# Fitting a minibinder to a strand edge and its neighbouring helix

A binder at this site faces two chemical tasks. It must replace the water that hydrogen-bonds to an exposed strand edge, and it must fit an adjoining helical surface where aromatic, aliphatic and charged side chains mingle. The target is a restriction endonuclease domain-containing protein from Leptospira, possibly a single domain of it, and the binder has 84 residues.

Target: MDKAHKFKNTLERYIHYRGIDIVLHLKDGKSIELDKNRQMTDDVVIGNLATGVVRIPIADIQSADFFAA

Starting binder: SEPLFNLDLNAGLFGFFSKDKSADENFRLMINFFKKYIDSIESPKERLEALASLEDEKDYFRSEGYVSESTKKKYEKLAKEVRQ

The predicted pose of the binder on its target:
Amino acid sequence: MDKAHKFKNTLERYIHYRGIDIVLHLKDGKSIELDKNRQMTDDVVIGNLATGVVRIPIADIQSADFFAA
Amino acid sequence: SEPLFNLDLNAGLFGFFSKDKSADENFRLMINFFKKYIDSIESPKERLEALASLEDEKDYFRSEGYVSESTKKKYEKLAKEVRQ
């Protein structure tokens, strides 16, 4: 199983779990804290930030941190 | 505060990023998290899928070296409960 496929599948599972907070770390060094209404579809993470809706291609993501909510 | 665990594109799923925890400690924390997560799931199919994700990470921690007998028993207890 290739690493990108495993990464996507694992991330998708946790995106929908409301018992955790998620911070994405992008390949460009940027970090994005996701809201509880976050979604994932068509290889894109959708978040609702104070600044508006963001669409983050999975290909742009290096890692994710998961926190107790 | 520190994360419960991290998912990295290259390295996969970890416990805390703290260098102070062994692979065995991190896997034990992951089992605890997965138990809480799976206990919240009603669908048998989704419960089995969650267990499969944990099983992939069990193999990762085993390839990284030491996993204690108590940690193995902890994993096996959870797996038995989910598969019933």

None of these binders has been made or tested; all structures and binding effects are predictions.

The binder's first strand pairs with the target's backbone at Ala64 and Phe66, while its first helix rests on target Tyr14, Tyr17 and Ile20. Each mutant is built on and compared with the baseline, the best design so far.

## 1. F5S

Problem: Binder Phe5, in the first strand, packs against target Tyr14 and Phe66 and shares a backbone hydrogen bond with the latter. What is the predicted binding outcome of F5S?

Solution: A reduction. No reliable pose emerges. Serine keeps the backbone groups, so the likely cause is the loss of a ring that covers two target aromatics.

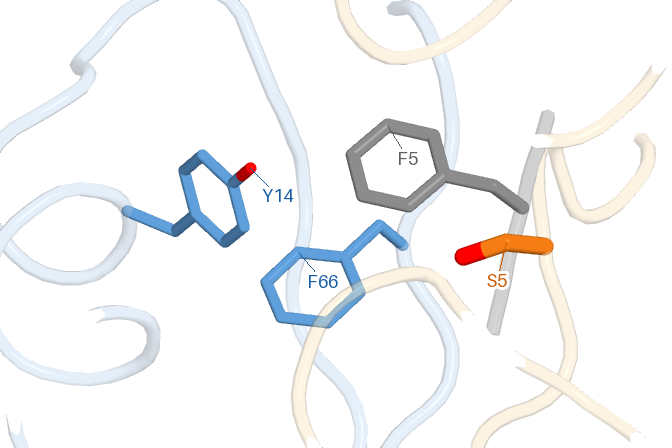
F5S beside target Tyr14 and Phe66, with the old side chain gray, the new one orange and the target's residues blue. The close-ups each come from a single predicted structure, whose polar contacts are dashed; only those that persist from model to model count as bonds in the text.

## 2. F33W

Problem: Binder Phe33, in the first helix, rests on target Ile20. Would F33W be a step backward?

Solution: No, the prediction is more like standing still. Trp33 keeps Ile20 and reaches target Tyr17, as does binder Phe34. The larger ring seems to be accommodated without benefit.

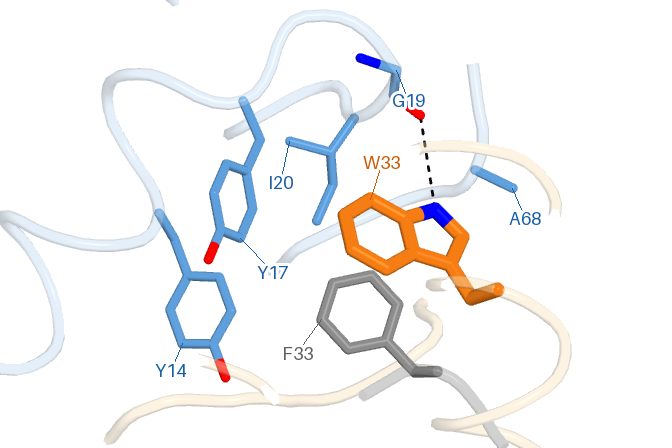
F33W with target Tyr14, Tyr17 and Ile20.

## 3. L7Q

Problem: Binder Leu7, in the first strand, nestles among target Phe7, Thr10, Leu11 and Phe66, and its backbone hydrogen-bonds to Ala64. Does L7Q leave affinity intact?

Solution: No, predicted affinity drops, and the mutant cannot be placed with confidence. Burying a polar amide in this largely nonpolar pocket probably costs hydrogen bonds to water that nothing replaces.

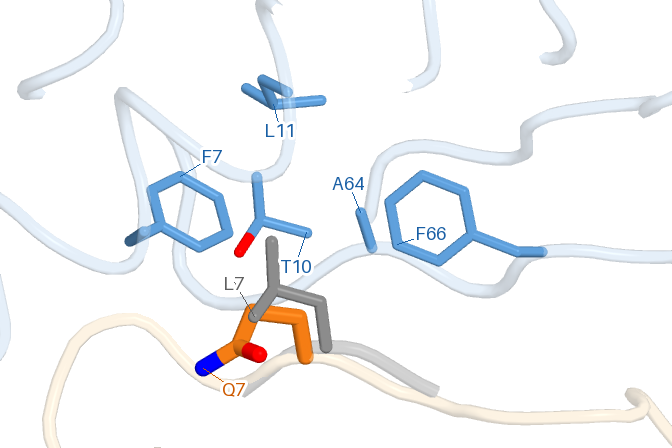
L7Q among target Phe7, Thr10, Leu11 and Phe66.

## 4. F33S

Problem: Serine replaces the binder's Phe33 ring, which lies against target Ile20. What is the binding verdict on F33S?

Solution: Indifferent: no real change is predicted. Ser33 makes no lasting target contact. Elsewhere, binder Leu13 meets target Lys6 and Phe7, while binder Leu9 stops packing on target Gln62. With both tryptophan and serine tolerated, position 33 appears to contribute little.

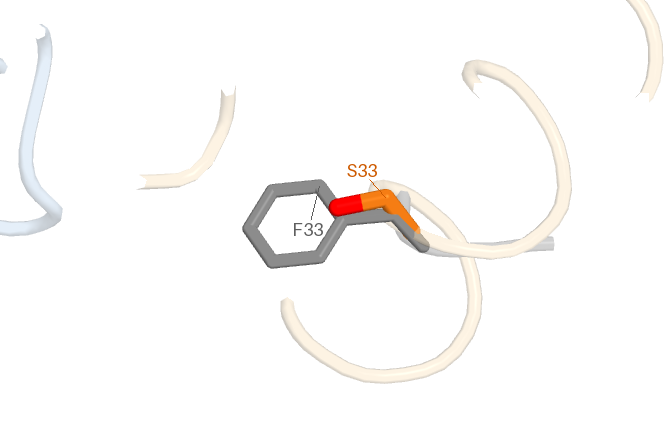
F33S, with the old binder laid onto the new pose and no target residue near enough to draw.

## 5. Y37M

Problem: Binder Tyr37, in the first helix, leans on target Tyr17. How does Y37M affect the bound state?

Solution: The modelled bound state is about as stable as before. Met37 touches target Tyr17, Gly19 and Ile20. Binder Phe33 gains target Phe66, binder Lys36 gains target Ala68, and binder Leu4 loses target Phe67. A flexible nonpolar chain can apparently stand in for the ring.

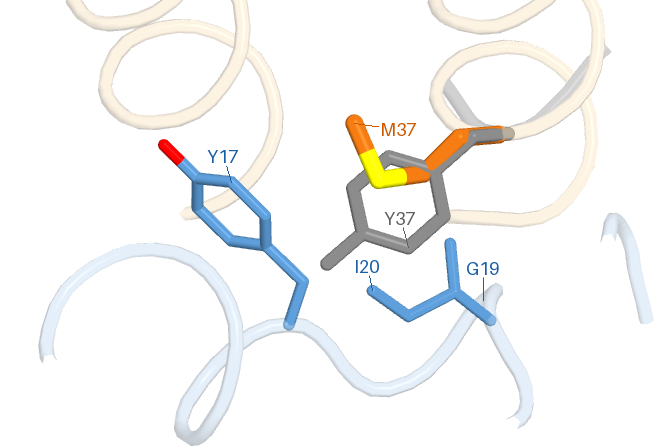
Y37M near target Tyr17, Gly19 and Ile20, with the old binder laid onto the new pose.

## 6. L9F and A50L

Problem: Binder Leu9, in a loop, packs on target Phe7 and Gln62, with a backbone hydrogen bond to Gln62. Binder Ala50, in the second helix, has no steady contact. Do L9F and A50L together sacrifice binding strength?

Solution: No, predicted strength is preserved. Phe9 keeps the hydrogen bond and packs on target Lys3, Ala4 and Phe7, while Leu50 reaches target Tyr14 and Tyr17. The contacts do not explain why this wider coverage brings no gain.

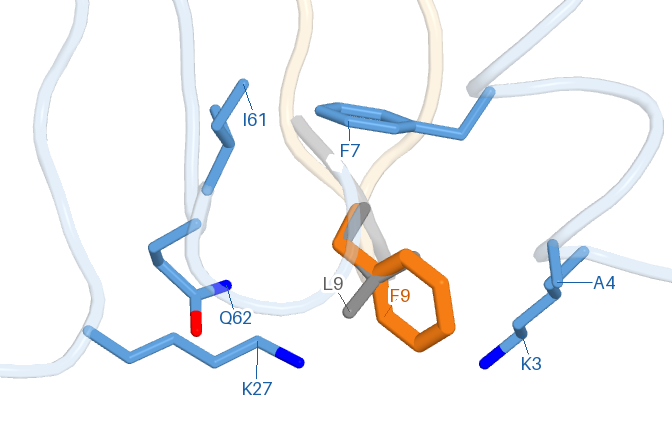
L9F with target Lys3, Ala4, Phe7 and Gln62.

## 7. N6R

Problem: Binder Asn6, in the first strand, hydrogen-bonds to target Asp65 and the backbone of Ala64. What is the predicted binding outcome of N6R?

Solution: An improvement, and this mutant becomes the baseline. Arg6 packs on target Ser63 and forms a salt bridge with Asp65, whose negative charge plausibly suits it better than a neutral amide. New contacts elsewhere may also help: binder Tyr37 meets target Tyr14, and binder Glu49 packs and forms a salt bridge with target Arg13.

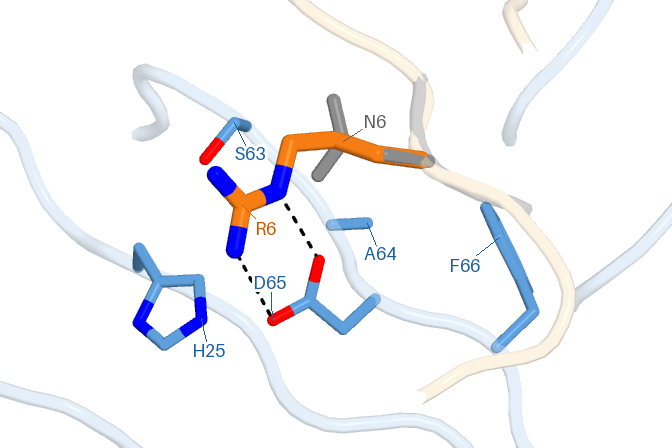
N6R beside target Ser63, Ala64 and Asp65.

## 8. L4W and R6H

Problem: Binder Leu4 packs on target Phe67 and Ala68 and shares a backbone hydrogen bond with Phe66. Binder Arg6 contacts target Ser63 and Asp65. Would L4W with R6H be a step backward?

Solution: Yes, computed binding worsens, leaving the pose uncertain. Histidine is shorter than arginine and mostly neutral, so it may forfeit the salt bridge, while tryptophan may crowd the paired strands. Either could be responsible.

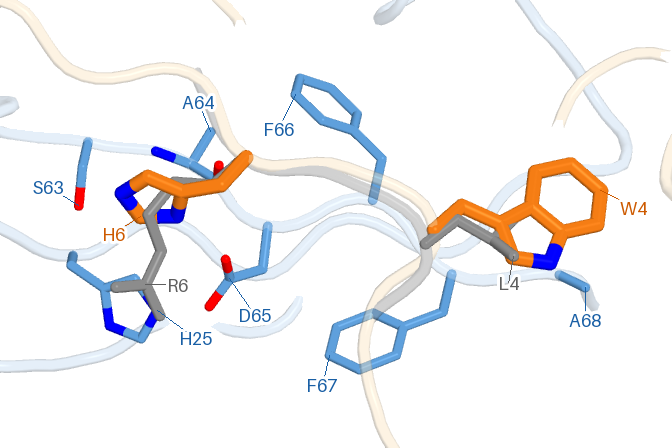
L4W and R6H along target Ser63, Asp65, Phe66, Phe67 and Ala68.

## 9. F5K

Problem: In the current baseline, binder Phe5 touches target Tyr14, Ile20 and Phe66. Does F5K leave affinity intact?

Solution: No, predicted affinity drops sharply, with no trustworthy pose. Like serine, lysine lacks the ring, and it probably also forces a charge into a hydrophobic cluster.

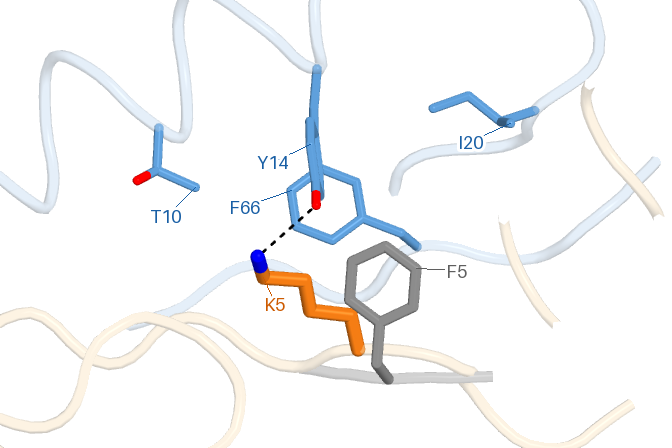
F5K among target Tyr14, Ile20 and Phe66.

## 10. L7A and E49Y

Problem: Binder Leu7 fills the pocket lined by target Phe7, Thr10, Leu11 and Phe66, and binder Glu49, in the second helix, pairs with target Arg13. What is the verdict on L7A with E49Y?

Solution: Very unfavorable: much weaker predicted binding and no dependable model of the complex. Alanine would leave a cavity and tyrosine would remove a charge pair, but their effects cannot be separated.

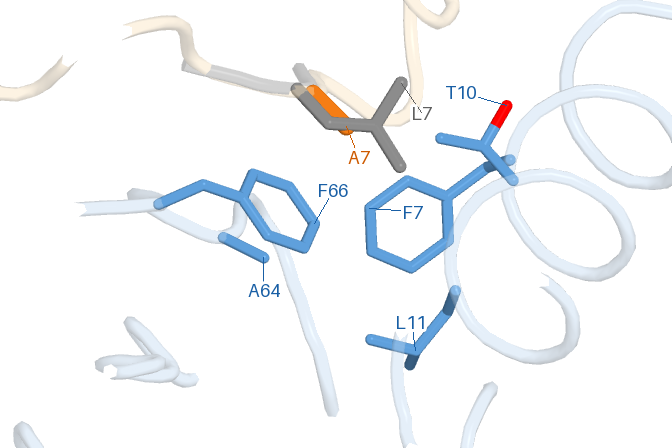
L7A among target Phe7, Thr10, Leu11 and Phe66.

## 11. L7R

Problem: Arginine replaces binder Leu7 against target Phe7, Thr10, Leu11 and Phe66. How does L7R affect the bound state?

Solution: The modelled bound state is strongly destabilised, and its geometry is unresolved. The pocket offers no acidic partner, so a long, charged side chain is probably costly to bury.

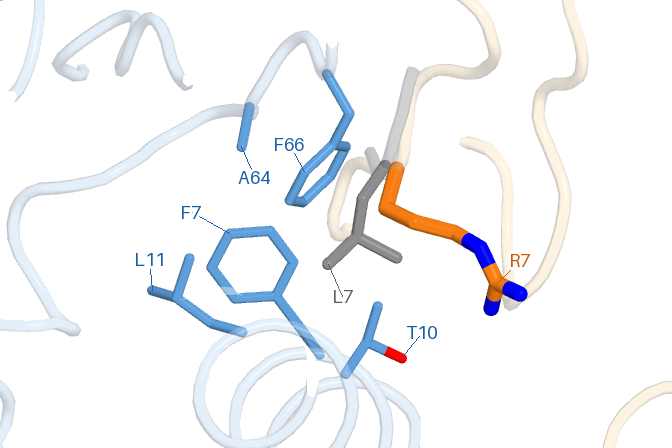
L7R with target Phe7, Thr10, Leu11 and Phe66.

## 12. L7V

Problem: Valine is nonpolar like binder Leu7, which spans target Phe7, Thr10, Leu11 and Phe66, but is one carbon smaller. Does L7V sacrifice binding strength?

Solution: Yes, a great deal of predicted strength is sacrificed, and no convincing pose remains. Valine branches next to the backbone and may not reach far enough into the pocket. Hydrophobicity alone seems insufficient.

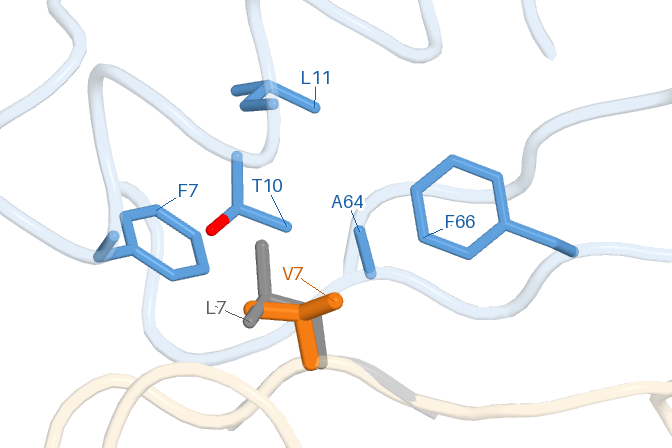
L7V with target Phe7, Thr10, Leu11 and Phe66.

## 13. L7W

Problem: A double ring takes the place of binder Leu7 among target Phe7, Thr10, Leu11 and Phe66. What is the predicted binding outcome of L7W?

Solution: A large reduction, with the binder's placement in doubt. Tryptophan is probably too bulky to fit while the neighbouring strands stay paired.

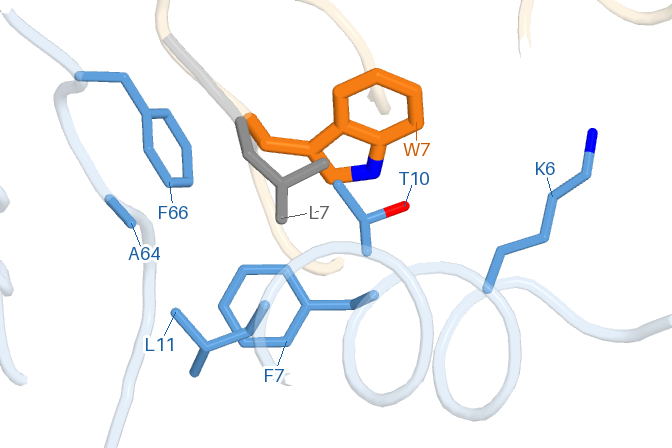
L7W near target Lys6, Phe7, Thr10, Leu11 and Phe66.

## 14. S40M and E49M

Problem: Binder Ser40, in the first helix, grazes target Tyr17, and binder Glu49 forms a salt bridge with target Arg13. Would S40M with E49M be a step backward?

Solution: Yes, binding is expected to worsen, and no clear pose is found. Losing the Glu49 charge is a plausible cause, but crowding by Met40 could also contribute.

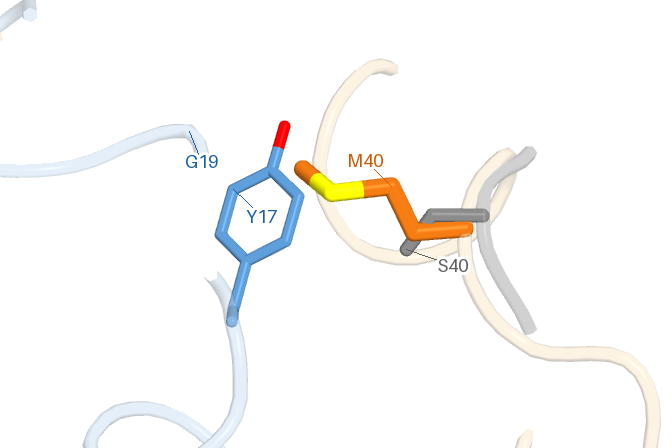
S40M near target Tyr17 and Gly19, with the mutant laid onto the earlier design's pose.

## 15. Y37F and S53D

Problem: Binder Tyr37 packs on target Tyr14 and Tyr17, while binder Ser53, in the second helix, only brushes target Thr10. Do Y37F and S53D together leave affinity intact?

Solution: Predicted affinity actually increases greatly, and this mutant becomes the baseline. Phe37 packs on target Arg13, Tyr14 and Tyr17. Asp53 forms a salt bridge with Arg13 and a hydrogen bond with Tyr14, which binder Phe34 now touches too.

Some contacts lapse: binder Asp8 leaves target Ser63, binder Asn10 loses its backbone hydrogen bond to target Lys3, and binder Glu49 stops packing on Arg13, though their salt bridge remains. The new acid may secure two polar groups while the ring, without its hydroxyl, buries more easily. Neither substitution can be credited alone.

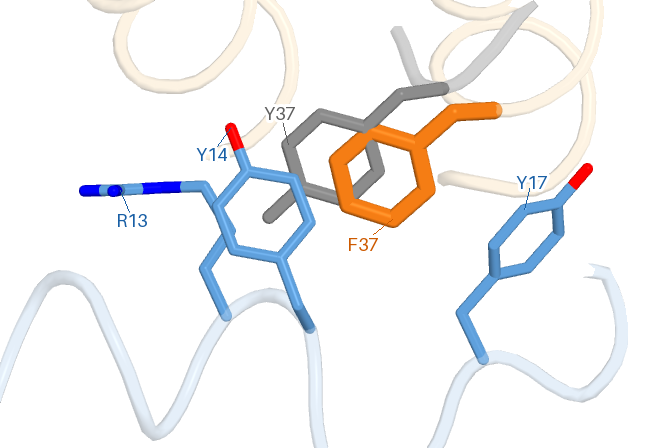
Y37F against target Arg13, Tyr14 and Tyr17.

## 16. L7F and D53N

Problem: Binder Leu7 sits among target Phe7, Thr10, Leu11 and Phe66, and binder Asp53 engages target Arg13 and Tyr14. What is the verdict on L7F with D53N?

Solution: Very unfavorable: predicted binding is far weaker, and no pose is credible. A rigid ring may fit the pocket poorly, and neutral asparagine cannot form the salt bridge. The loss could stem from either or both.

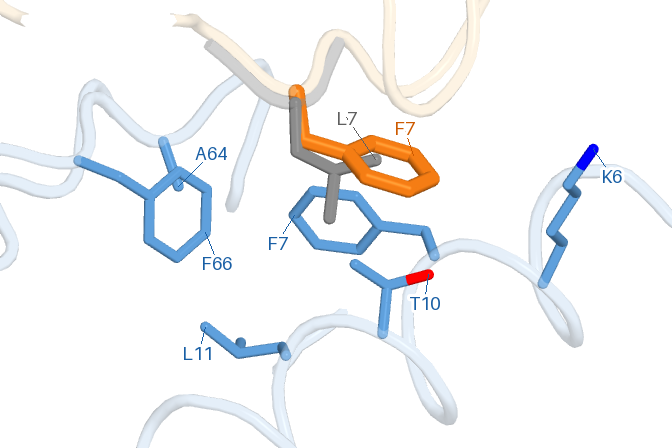
L7F among target Phe7, Thr10, Leu11 and Phe66.

## What this target wants

The best design is mutant 15, carrying N6R, Y37F and S53D. Its interface is modelled with confidence, and its predicted binding is far better than that of the starting binder.

Final binder: SEPLFRLDLNAGLFGFFSKDKSADENFRLMINFFKKFIDSIESPKERLEALADLEDEKDYFRSEGYVSESTKKKYEKLAKEVRQ

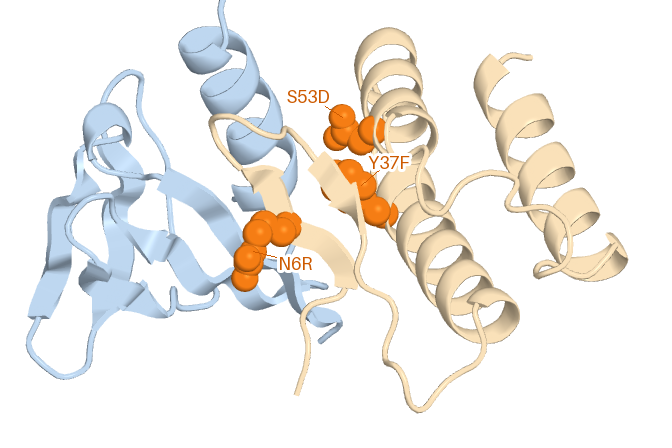
The final complex, with the target pale blue, the binder pale orange and the side chains changed from the start as orange spheres.

The predictions favor a binder strand paired with target Gln62, Ala64 and Phe66 and anchored by two hydrophobic side chains. Binder Phe5 covers target Tyr14, Ile20 and Phe66, and binder Leu7 fills the pocket beside target Phe7 and Leu11. Every mutant altering either anchor fares worse, so avoid polar or charged residues at both, and changes of size at position 7.

Around this core, the predictions favor complementary charges: binder Arg6 opposite target Asp65, and binder Glu49 and Asp53 opposite target Arg13. Binder Phe37 lies across target Arg13, Tyr14 and Tyr17. The evidence for positions 37, 49 and 53 is less direct, since their apparent benefits come from paired substitutions. Extra bulk at binder position 33, or at 9 and 50 together, adds contacts without improving predicted binding.